# Minibinder mutations against a Christensenellaceae metallopeptidase family protein

A proline in a loop between helices marks the binding site on the target, a metallopeptidase family protein from a Christensenellaceae bacterium. The binder is a 92-residue helical miniprotein. All structures and effects on binding are estimates from a structure prediction model, not measurements.

Target sequence: MNIDCFVSTVENLCQKLPDKIFEGLNLGIGISEEIKLHPKTKKHKAPLYIFGEYRYGIHTGCGILLYYGSFINAYPGISEELLKKKIEETLKHELMHHLETQAGERKLAIADAMRLKGYCDT

Starting binder: QKRRRIVNAKGQDFEEFADFFREFFETMSDRIRGEIVKDKDIEEELDEYEEIFESLIDKLDSADDDDEAEELADELYDLLIQVIQIWLSLRQ

In the starting model, the binder's F17, F20 and F21 gather around that proline, the target's P18. The binder's first and third helices also cover the target's M96, L99 and A103, while its N-terminal loop runs along the target strand carrying I29 and I31. Each candidate is made from the incumbent, the best design so far, and compared with it.

## I6R

Status of I6R: predicted affinity is about the same as the incumbent's. In the N-terminal loop, isoleucine lies against the target's V10, E11, I29 and I31 and forms a backbone hydrogen bond with I29. Arginine gives up these contacts and only grazes the target's D19. The pose shifts, and the binder's Q12 gains a hydrogen bond to the backbone of the target's Q15. The loop may be flexible enough to compensate, but the mutation is not kept.

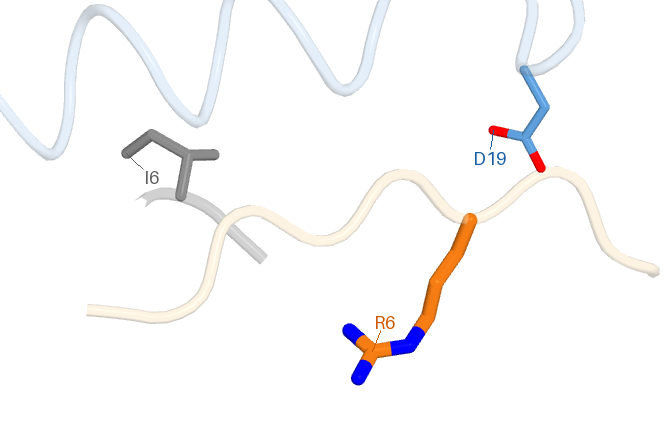
I6R near the target's D19, with the old binder laid onto the new pose, the old side chain in gray, the new one in orange and target residues in blue. These views use one predicted model apiece and draw its polar contacts as dashes; the text goes by what most predictions agree on, which may be fewer bonds.

## R4E, W87V and L88Q

Should R4E, W87V and L88Q be adopted, the target is predicted to be held more tightly. Glutamate 4 moves against the target's L65, while the binder's R5 takes over much of the old arginine's role: a salt bridge with the target's D4, contact with V7 and a backbone hydrogen bond with I31. The loop appears to slide by one residue.

In the third helix, valine 87 drops tryptophan's marginal contact with the target's E100. Glutamine 88 trades leucine's contact with the target's A103 for a hydrogen bond to the E100 backbone. No single mutation can be credited, and all three enter the incumbent.

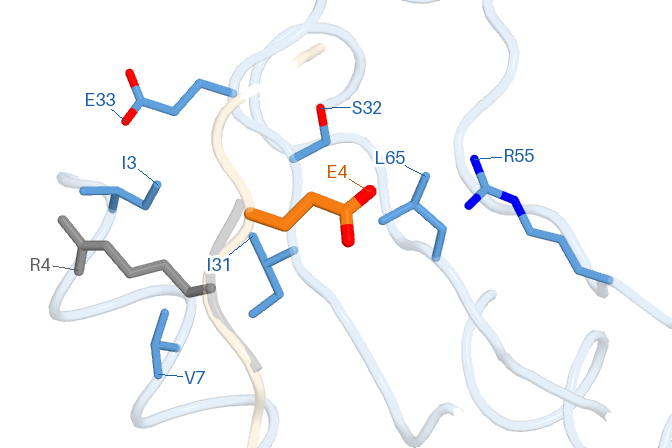
R4E with the target's I3, V7, I31, S32, E33, R55 and L65.

## Q88E

The Q88E variant is thought to leave the binder far less able to bind the target. Glutamine's amide can donate a hydrogen bond to the backbone of the target's E100. Glutamate cannot, and it brings a negative charge close to that acidic residue. The lost bond and the repulsion are likely causes, and glutamine stays.

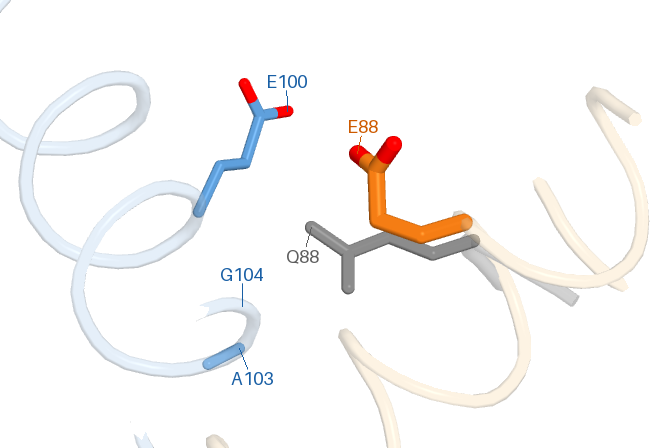
Q88E with the target's E100, A103 and G104.

## R91A

Status of R91A: computed affinity is essentially retained. Neither side chain makes a lasting target contact from this position near the binder's C-terminus, which probably explains the indifference. The incumbent stands.

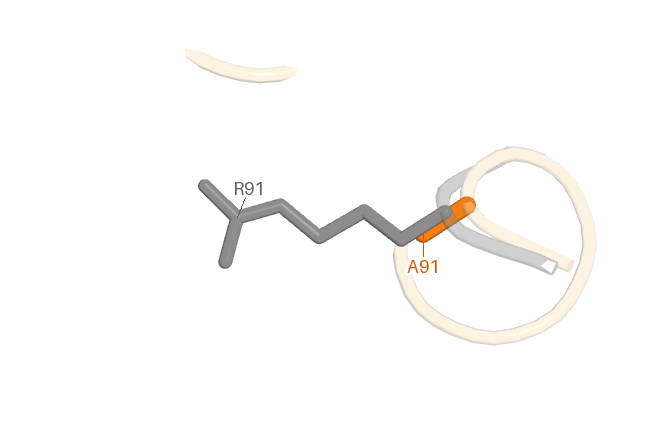
R91A, with the old binder laid onto the new pose and no target residue close enough to draw.

## T27I

Should T27I be adopted, a tighter hold on the target is expected. In the incumbent, this first-helix threonine has no stable target contact, whereas isoleucine rests on the target's M96. A larger, wholly nonpolar side chain plausibly suits the greasy methionine better than one bearing a hydroxyl. T27I is carried forward.

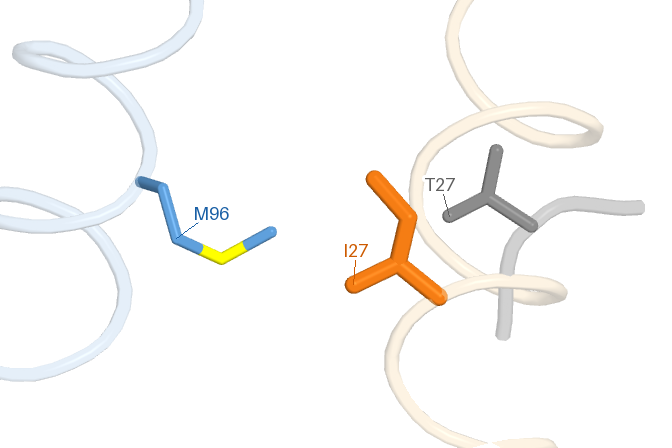
T27I with the target's M96.

## L80V

The L80V variant is predicted to bind much less well. Leucine in the third helix only brushes the target's L99, and the shorter valine loses even that. Distant contacts also disappear, including those of the binder's N8 with the target's E11. So marginal a direct contact hardly explains the drop; leucine may instead support the packing of the binder's helices. It is retained.

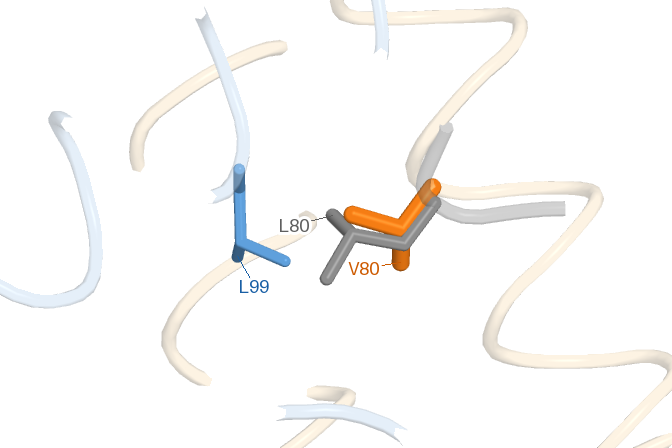
L80V with the target's L99.

## G34A, E35L and R91A

Status of G34A with E35L and R91A: modelled affinity is about level with the incumbent's. None of these positions, two in the first helix and one near the C-terminus, engages the target consistently before or after. The binder's F20 loses contact with the target's P18 at no evident cost. The set is not adopted.

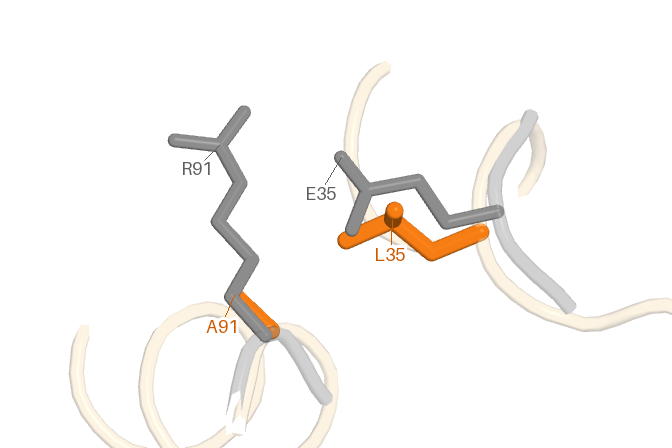
R91A and E35L, with no target residue close enough to draw.

## A9L

Should A9L be adopted, the model expects the target to be held more weakly. Alanine in the N-terminal loop already sits against the target's C14 and F22, and leucine reaches no new partner. Contacts from the binder's Q12 to the target's Q15 and from its F20 to P18 are lost. The spot seems too snug for extra bulk, and alanine stays.

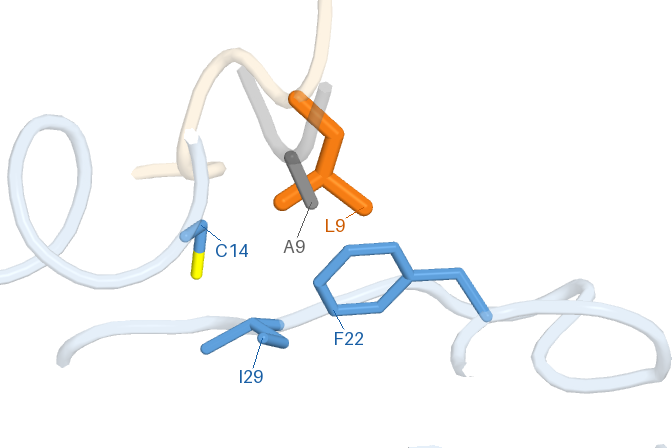
A9L with the target's C14, F22 and I29.

## F17I, R33E and D41A

The variant with F17I, R33E and D41A is thought to be far less able to bind. Phenylalanine 17 spans the target's K16, L17 and P18, while isoleucine reaches only P18. Positions 33 and 41, in the binder's first and second helices, have no persistent target contact in either form. The pose shifts, and the binder's R5 loses its salt bridge with the target's D4. Removing the broad aromatic ring is a plausible cause, but it is not tested alone. All three are discarded.

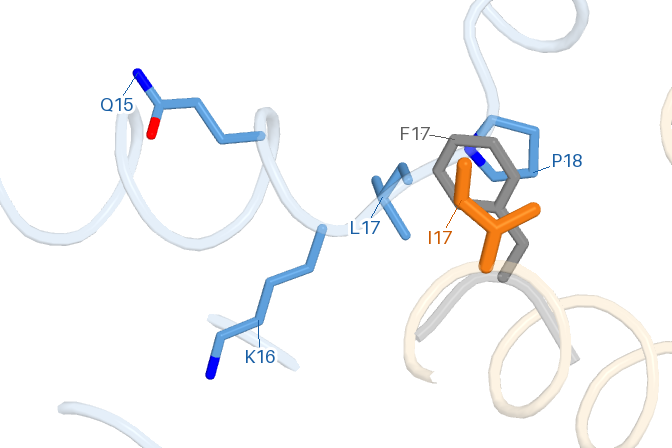
F17I with the target's Q15, K16, L17 and P18.

## A73V

Status of A73V: predicted affinity is diminished. Both side chains touch the target's P18 from the third helix, but with valine the binder's Y77 no longer contacts the target's L99. The branched side chain may crowd the proline and disturb the helix's seating. Alanine remains.

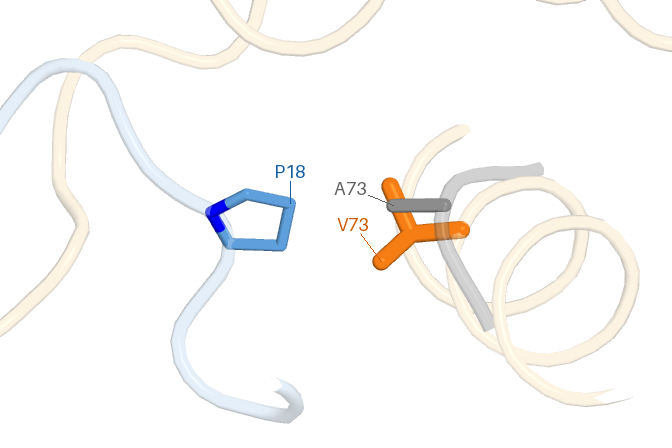
A73V with the target's P18.

## M28Q, E35L and I86L

Should M28Q, E35L and I86L be adopted, the target is computed to be held more tightly. Methionine 28 in the first helix lies on the target's M96, which glutamine only skims. Positions 35 and 86 make no sustained target contact before or after. The contacts do not explain the gain, and no mutation is isolated. All three join the incumbent.

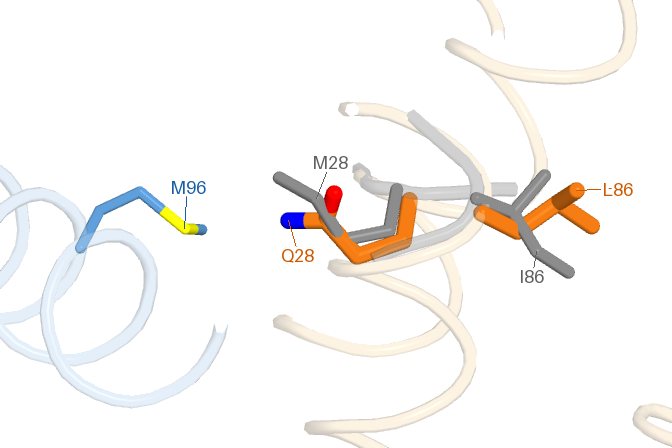
M28Q and I86L with the target's M96.

## E16Y, D65T and R91A

The variant with E16Y, D65T and R91A is predicted to be far less able to bind. Glutamate 16 in the first helix lies against the target's K16. Tyrosine adds contacts with the target's L17 and E88, including a hydrogen bond to E88, while binder positions 65 and 91 stay out of steady contact. However, the pose shifts, breaking the salt bridges from the binder's E4 and R5 to the target's R55 and D4, respectively. The set is rejected.

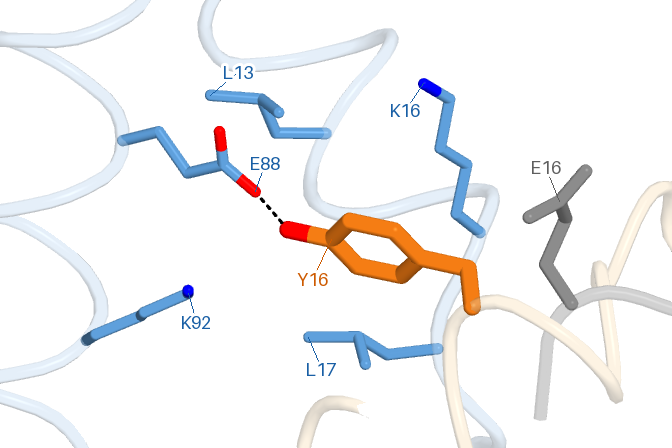
E16Y with the target's L13, K16, L17, E88 and K92.

## E16Y, F17I and D67E

Status of E16Y with F17I and D67E: modelled affinity falls below the incumbent's. Tyrosine again bonds to the target's E88, isoleucine 17 keeps only the target's P18, and position 67 in the third helix has no regular partner. The pose shifts and the same two salt bridges break. The incumbent is unchanged.

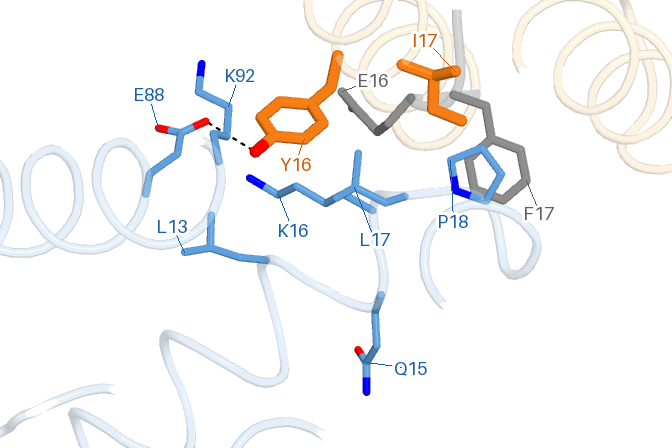
F17I and E16Y with the target's L13, Q15, K16, L17, P18, E88 and K92.

## E16Y

Should E16Y alone be adopted, the target is expected to be held far more weakly. The new bond to the target's E88, the shifted pose and the broken N-terminal salt bridges all recur, so this mutation is sufficient to produce them. Tyrosine's bulk, or the loss of negative charge beside the target's K16, may outweigh its added contacts. Glutamate stays.

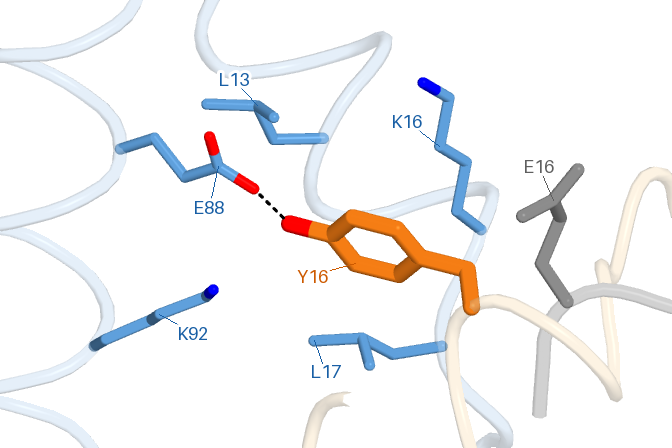
E16Y with the target's L13, K16, L17, E88 and K92.

## I81N

The I81N variant is thought to leave the binder much less able to bind. Both side chains meet the target's A103 from the third helix, but a polar amide is probably a poor partner for alanine's methyl group. The binder's A73 also loses the target's P18, and its D13 loses Q15. Isoleucine is retained.

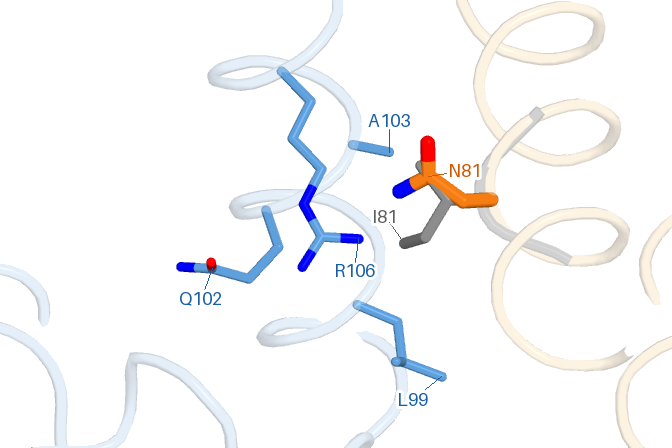
I81N with the target's L99, Q102, A103 and R106.

## D13L, E16Y and L79V

Status of D13L with E16Y and L79V: predicted affinity is greatly diminished. Aspartate 13 in the loop contacts the target's Q15 and forms a backbone hydrogen bond with it, whereas leucine lies against the target's K16. Tyrosine 16 now touches only K16, and position 79 in the third helix has no stable target contact either way. E16Y could account for the drop, although the earlier pose shift is absent and the other mutations may contribute. None is kept.

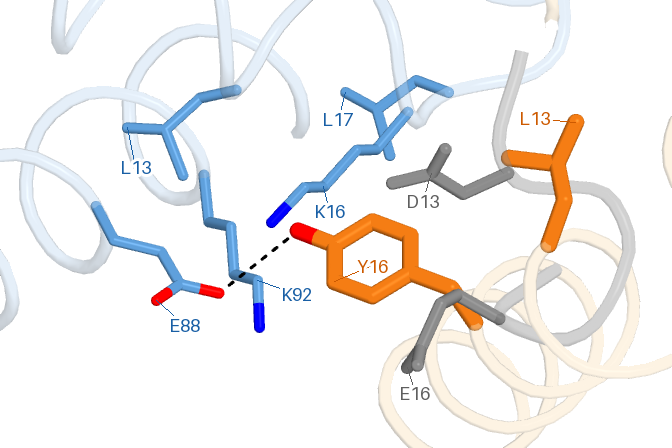
D13L and E16Y with the target's L13, K16, L17, E88 and K92, the old binder laid onto the new pose.

## The resulting design

The best design carries R4E, T27I, M28Q, E35L, I86L, W87V and L88Q. It is predicted to bind far better than the starting binder, and its interface is modelled with confidence.

Final binder: QKRERIVNAKGQDFEEFADFFREFFEIQSDRIRGLIVKDKDIEEELDEYEEIFESLIDKLDSADDDDEAEELADELYDLLIQVIQLVQSLRQ

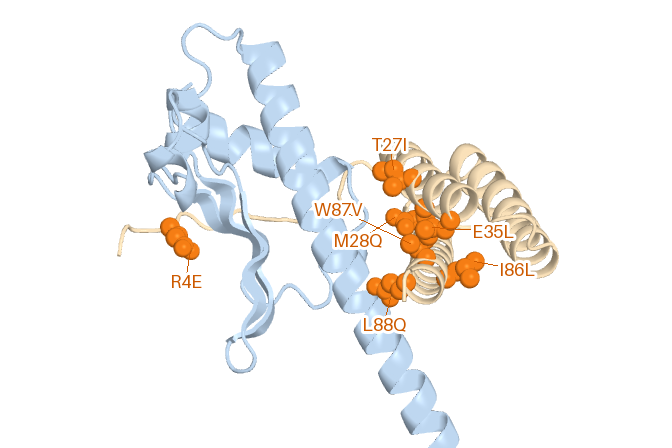
The whole final complex, with the target in pale blue, the binder in pale orange and side chains that differ from the start as orange spheres.

## What the predictions favor

Around the target's P18, the predictions favor an aromatic cluster at binder positions 17, 20 and 21, with a small alanine at 73. The target's M96, L99 and A103 suit nonpolar partners, notably the binder's F24, I27, I81 and I84, with L80 apparently supporting them. Binder position 88 favors a neutral hydrogen-bond donor for the backbone of the target's E100.

Complementary charges border this core: the binder's E4, R5, E23, R31 and D78 pair with the target's R55, D4, K92, E100 and R106, respectively. The binder's loop bonds backbone to backbone with the target's Q15, I29 and I31, and fits best with alanine at position 9.

The predictions argue against extra bulk at binder positions 9 and 73, tyrosine in place of E16, valine at 80, a polar side chain at 81 and a negative charge at 88.